Student: How does a nanobody grip a site that mixes exposed strand backbone, acidic side chains and arginines? The target is a DUF2867 domain-containing protein from Vibrio.

Target sequence: MTQIHSVPLPSQSALFGRQQKRGFSDALRFEITDTNRTPSEVYVDVFGHLPKSVEKLMALRNVLVKPFGFAISAGKVALNAQQLREGKGIGLHHVESLCADEIICSTEDKHMRVSLSIVKHAPGQFTLSTLVNTHTWIGYLYLLAIIPFHKVIALGSLRSMLNRVANAVHS

Starting nanobody, numbered sequentially like the target: QVQLVESGGGLVQVGGSLRLSCVVSGSISSLSSMGWYRQAPGKRREMVADIFGNGNTFYAGSVKGRFTISRDNAKKTSYLQMNNVKPEDTGVYYCRLWNYGSYWGQGTQVTVSS

Folding the sequences together gives this model.
């Protein structure tokens, strides 16, 4: 369960090649033992059960960035795979694209568009991709400041999900 | 089996307009992303425009403001409206669909004449 690999954005993804001049992208490849999971279900598995430390960081981020016009969430929003499959946005997770092997959700404000993708390569094999394109220099400065935190949060969220899936299989 | 068929290519004068169509056969999600690419002689295939399932679009800088991508989900069709065409727009235009990887059409030739 330690097989999370940093990889380039997969060419299979609709996000491939879409990073603009003042943008950022990265991707993490991983495997899960449940070969019946869909991209929407994995998306909820990762982003619907964030660690409490991540939730506190998001609350602090929202307070600090509100005067500058960044998108914020009013509170916790329970992610639901059925609603995502129906194309319904939930909180900051607006469905941008959905097919059998990929879900893309995004949020956009005056400073940036952030897109998150789960791509299924094979049963149980996925890549989580992040793409950020900025619209303003303030958005770009914010992006540069948060890149190291994003990497920690993305890895932590994936590891938390993998531990939950491993425990469910053994129960 | 998913198949993509492009149509609408041909000869067009500089400054003119042309509309390309791509019809998808087979079962696809209405939220699947679709796109158009082109390849000029001696050059690599390049992205022209994408349209995502939610209607969001992305354009290459060289066509922004001149080309418009749209889709009709009921007809499983994407459209590329090419306005104010330039000689640099000459090439073979390919439709792309993101579904279990990528599907490509056979291509349709667009030739911009002066």
């Amino acid at each position: 369960m330690t097989q999370i690999h940093s990889v380039p954005l997969p060419s299979q993804s609709a996000l491939f090649g879409r990073q603009q001049k003042r943008g950022f992208s990265d991707a993490l490849r991983f495997e899960i033992t449940d070969t019946n999971r869909t991209p929407s279900e994995v998306y909820v598995d990762v982003f619907g059960h964030l660690p409490k430390s991540v939730e506190k960081l998001m609350a602090l981020r929202n307070v600090l960035v509100k005067p500058f016009g960044f998108a914020i969430s009013a509170g916790k929003v329970a992610l639901n795979a059925q609603q995502l499959r129906e194309g319904k946005g939930i909180g900051l997770h607006h469905v941008e694209s959905l097919c059998a092997d990929e879900i893309i959700c995004s949020t956009e404000d005056k400073h940036m568009r952030v897109s998150l993708s789960i791509v299924k390569h094979a049963p149980g094999q996925f890549t989580l991709s992040t793409l950020v394109n900025t619209h303003t220099w303030i958005g770009y400065l914010y992006l540069l400041a948060i890149i190291p935190f994003h990497k920690v949060i993305a890895l932590g969220s994936l590891r938390s999900m993998l531990n939950r899936v491993a425990n469910a299989v053994h129960s | 089996q998913v198949q993509l068929v492009e149509s609408g290519g041909g000869l067009v004068q500089v400054g003119g307009s042309l509309r390309l169509s791509c019809v998808v056969s087979g079962s696809i999600s209405s939220l699947s992303s679709m796109g158009w690419y082109r390849q000029a002689p001696g050059k690599r295939r390049e992205m022209v425009a994408d349209i995502f399932g939610n209607g969001n679009t992305f354009y290459a800088g060289s066509v922004k403001g001149r080309f418009t991508i749209s889709r009709d989900n009921a007809k499983k069709t994407s459209y590329l409206q090419m306005n104010n065409v330039k000689p640099e727009d000459t090439g073979v235009y390919y439709c792309r669909l993101w579904n279990y990887g990528s599907y490509w059409g056979q291509g349709t030739q667009v030739t911009v004449s002066s």

Tutor: It has to satisfy backbone and charged groups together. In the starting model, CDR1 and CDR2 hydrogen-bond to the backbone of target L98 and E96, binder D50 forms a salt bridge with target R18, and CDR3 meets the loops around target S11 and A100. Every structure, gain, loss and neutral effect here is computed rather than measured.

Student: What happens to affinity when S32F is introduced into the binder's CDR1?

Tutor: Predicted affinity falls. Serine makes a backbone-to-backbone hydrogen bond with target L98, whereas the mutant has no reliable pose. A bulky ring may crowd that close approach.

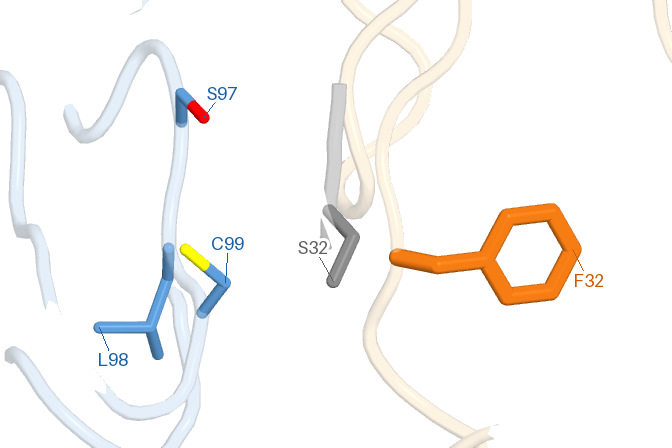
S32F beside target S97, L98 and C99, with the old side chain gray, the new one orange and target residues blue. Dashes in these pictures mark polar contacts in a single prediction; a bond that most other predictions lack is treated as absent in the text.

Student: Would Y100T in CDR3 be an affinity-maturing change?

Tutor: Yes, it is predicted to mature affinity, and this mutant becomes the current lead. Tyrosine rests against target A100, while threonine only grazes A100 and D101. A small polar group may suit that loop, though the contacts don't explain the gain.

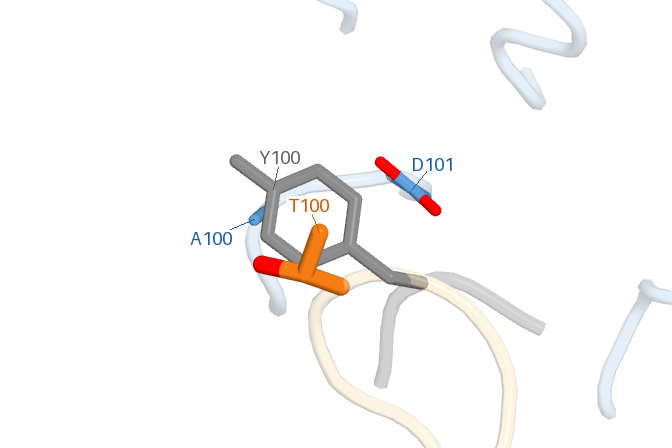
Y100T beside target A100 and D101.

Student: What's the likely effect of W98G, also in CDR3?

Tutor: Likely a large loss in binding. Tryptophan packs against target A14, and with glycine the model finds no dependable arrangement. Removing the ring probably leaves a gap and loosens the loop.

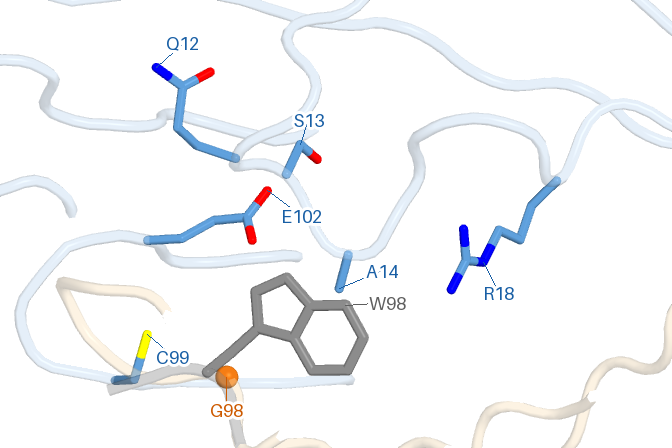
W98G overlaid on the earlier pose, near target Q12, S13, A14 and R18.

Student: How does affinity respond to L31I in CDR1?

Tutor: It is predicted to fall sharply. Leucine lies against target L98, and its backbone hydrogen-bonds to target S97 and L98. The mutant's placement is uncertain. Isoleucine is similarly greasy but branches closer to the backbone, so shape may matter here.

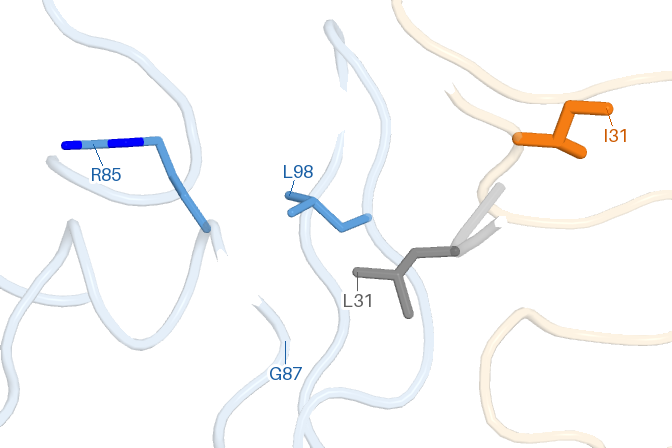
L31I overlaid on the earlier pose, near target R85, G87 and L98.

Student: Would W98L mature affinity?

Tutor: No, it erodes predicted affinity, though less than glycine does. Again no convincing pose emerges. Leucine may supply some of tryptophan's hydrophobic bulk against target A14, but it lacks the broad, flat face.

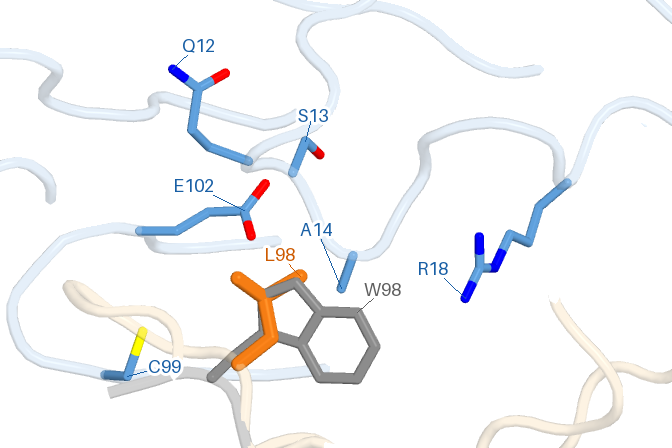
W98L overlaid on the earlier pose, near target Q12, S13, A14 and R18.

Student: What should I expect from R96Q in CDR3?

Tutor: Likely a large loss in binding. Arginine hydrogen-bonds to the backbone of target S11, and the mutant cannot be placed with confidence. Glutamine is shorter and neutral, so it may fail to reach that backbone.

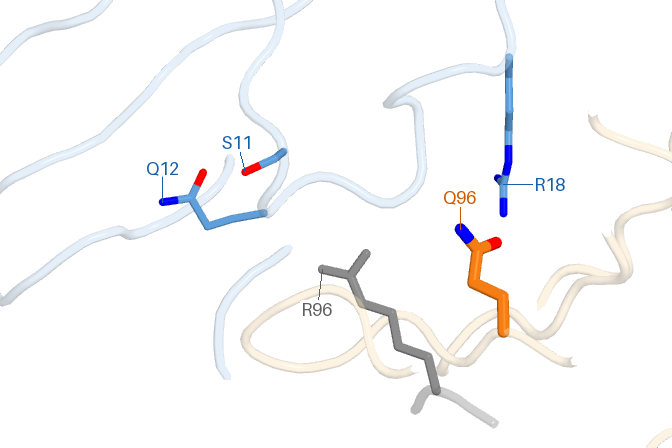
R96Q beside target S11, Q12 and R18.

Student: What happens to affinity with F52K in CDR2?

Tutor: Computed affinity falls steeply. Phenylalanine sits against target A14, L15 and E96, while lysine yields no trustworthy pose. Burying a charge beside those hydrophobic residues could cost more than the nearby glutamate repays.

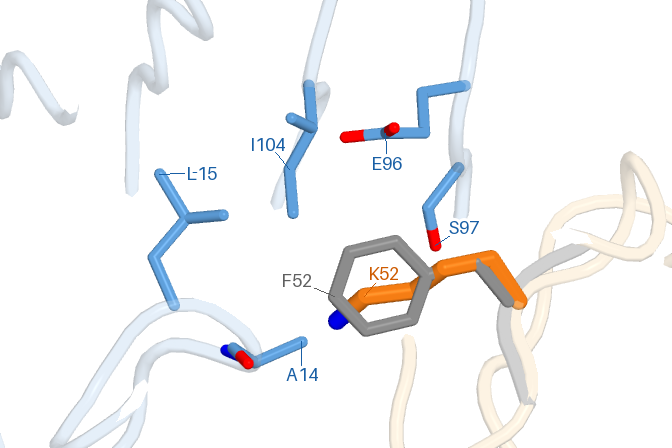
F52K overlaid on the earlier pose, near target A14, L15 and E96.

Student: Does L31Y count as affinity-maturing?

Tutor: No, predicted affinity erodes, although less than with isoleucine. The pose is unresolved, so leucine's contacts with target S97 and L98 have no clear successors. Both replacements suggest that leucine's particular shape matters more than hydrophobicity alone.

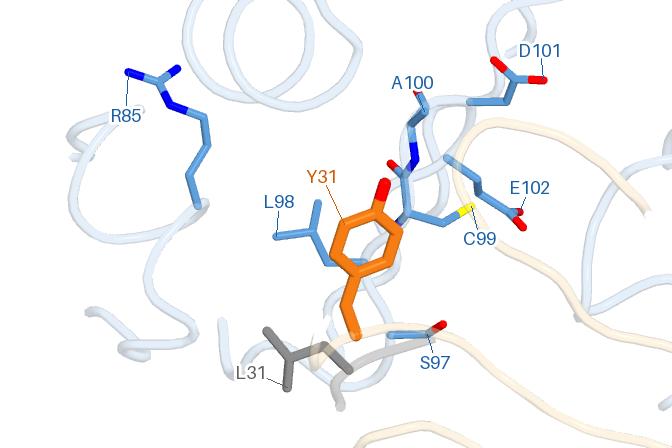
L31Y overlaid on the earlier pose, near target R85, S97 and L98.

Student: What's the likely effect of N54K in CDR2?

Tutor: Likely no real change in binding, so the current lead keeps asparagine. Both residues pack against target E96 and pair with its backbone. Lysine also touches target G87 and hydrogen-bonds to its backbone, a benefit perhaps offset by immobilizing a flexible side chain.

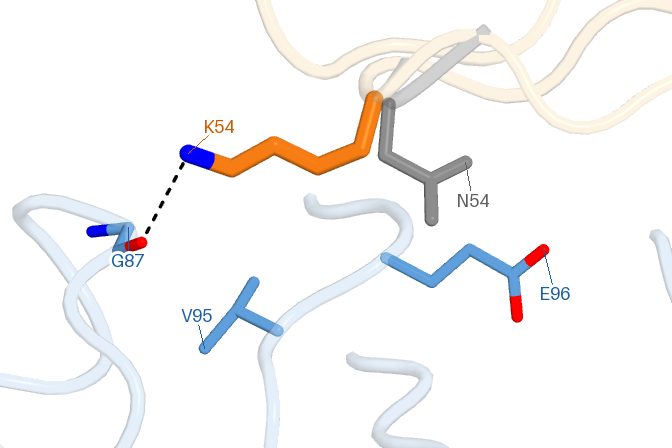
N54K beside target G87, V95 and E96.

Student: What does N56W in CDR2 do to affinity?

Tutor: Predicted affinity drops heavily. In the current lead, asparagine hydrogen-bonds to target E96 and leans on target R113. The mutant has no settled pose. Tryptophan is probably too large to reproduce that polar fit.

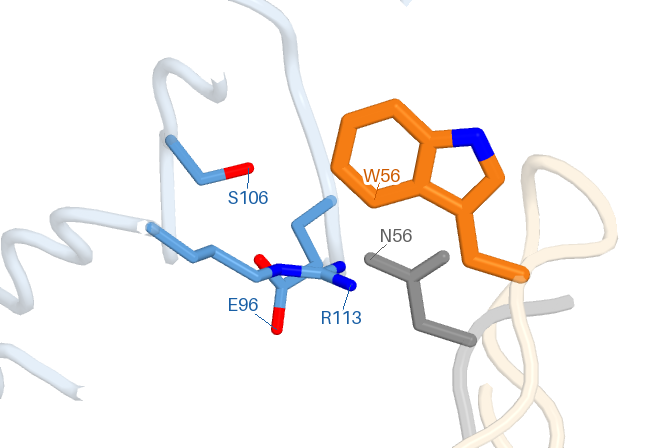
N56W beside target E96, S106 and R113.

Student: Would S29D in CDR1 be a maturing replacement?

Tutor: No, it is predicted to erode affinity severely. Serine only brushes target L98, yet aspartate leaves the pose in doubt. That slight contact doesn't explain the loss; the added charge might disturb the loop.

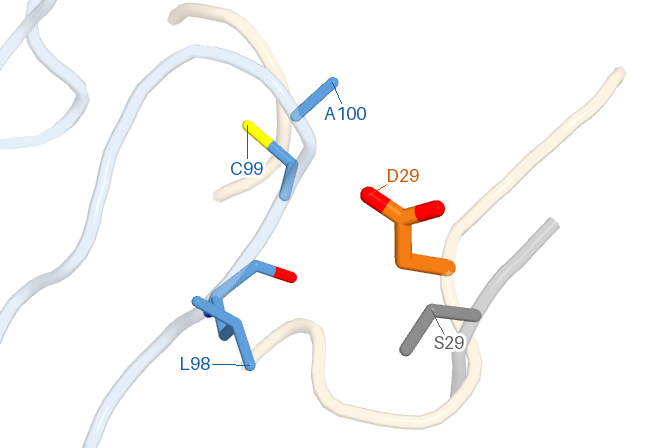
S29D beside target L98, C99 and A100.

Student: What is S33N in CDR1 likely to do?

Tutor: Likely a major loss in binding. Serine hydrogen-bonds to target S97, and the mutant gives no reliable complex. Asparagine can also make hydrogen bonds, but may be too long for this spacing.

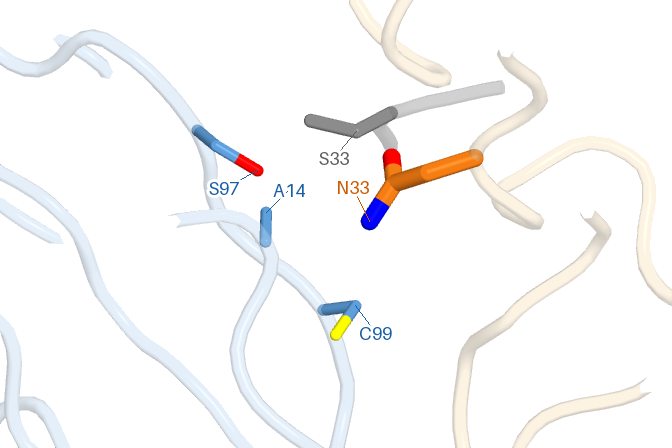
S33N beside target A14, S97 and C99.

Student: And what happens to affinity with S33G?

Tutor: It falls sharply in the prediction, again without a firm pose. Glycine removes the hydroxyl that reaches target S97. Taken with asparagine, this suggests the position needs a side chain that is both small and able to hydrogen-bond.

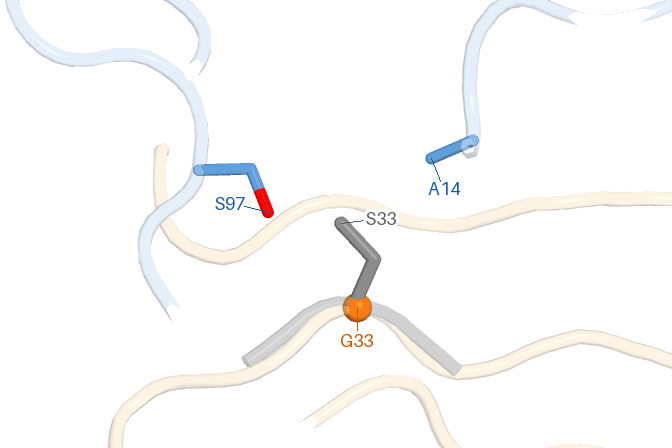
S33G overlaid on the earlier pose, near target A14 and S97.

Student: Would N54D mature affinity?

Tutor: No, predicted affinity erodes greatly. Asparagine lies against target E96 and bonds to its backbone, while the mutant's position is uncertain. Since lysine is tolerated and aspartate resembles asparagine in shape, repulsion from E96 is a plausible cause.

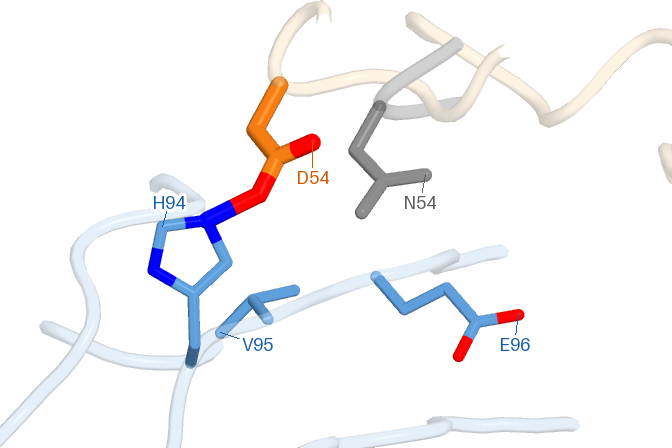
N54D beside target H94, V95 and E96.

Student: What's the likely effect of N99S in CDR3?

Tutor: Likely a gain in binding, and it joins Y100T in the current lead. Asparagine and serine both just skim target C99, A100 and D101, so the contacts offer no explanation. Serine may let the loop settle more easily.

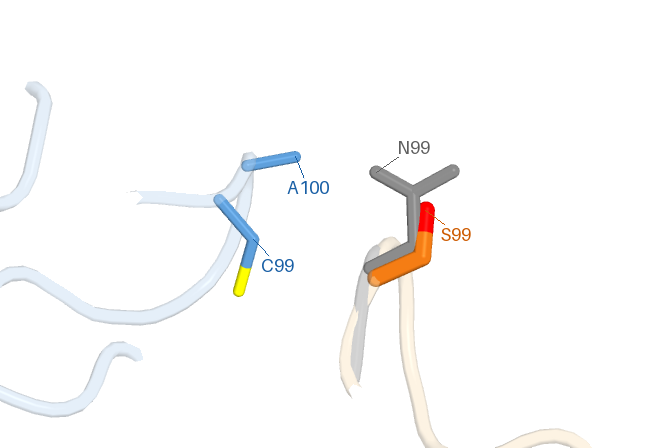
N99S beside target C99 and A100.

Student: What happens to affinity when F52A is introduced?

Tutor: Predicted affinity rises, and the replacement is kept. By this point phenylalanine packs only against target E96, as alanine does. Elsewhere, the backbone of binder G53 gains a hydrogen bond to target S97, and binder F58 gains packing against target E96 and R113. The backbone of binder L31 loses its bond to S97, and binder Y37 and M47 lose contact with target R18. A small, neutral side chain may let CDR2 sit closer, which long, charged lysine would not allow.

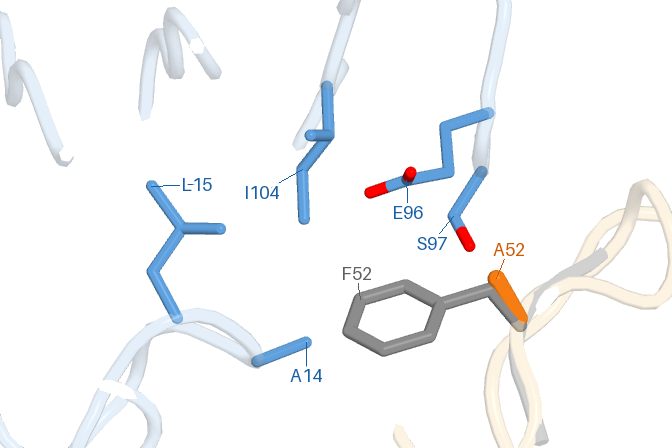
F52A beside target A14, L15, E96 and S97.

Student: Which design comes out best overall?

Tutor: The one carrying F52A, N99S and Y100T. Its predicted binding is far better than the start's, and its interface is modelled with confidence.

Final sequence: QVQLVESGGGLVQVGGSLRLSCVVSGSISSLSSMGWYRQAPGKRREMVADIAGNGNTFYAGSVKGRFTISRDNAKKTSYLQMNNVKPEDTGVYYCRLWSTGSYWGQGTQVTVSS

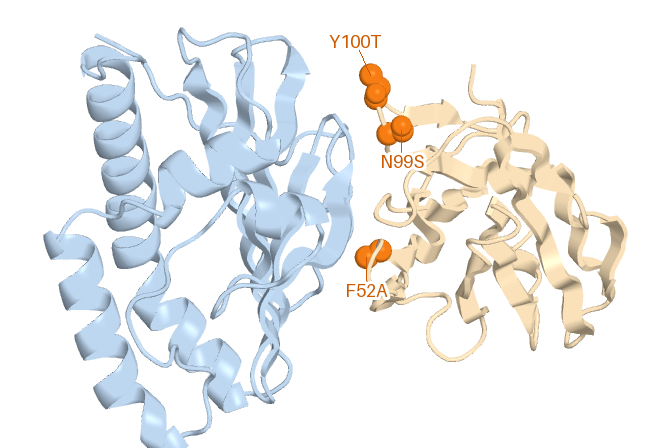
The final complex, with the target pale blue, the binder pale orange and side chains that differ from the start as orange spheres.

Student: So what does this target want from a binder?

Tutor: The predictions favor backbone pairing along the target strand, with binder L31 against target L98 and binder G53 and N54 against target E96. Leucine is preferred at 31, a small hydroxyl at 33 for target S97, and asparagine at 56 for target E96. In CDR3, they favor R96 reaching the backbone of target S11, and W98 covering target S13 and A14 while bonding to the backbone of Q12. Binder D50 and F58 engage target R18, though neither is tested by replacement.

They also favor alanine at binder position 52 and small polar residues at 99 and 100. They argue against bulky rings at 32 and 56, lysine at 52, aspartate at 29 or 54, and trimming the side chains at 96 and 98.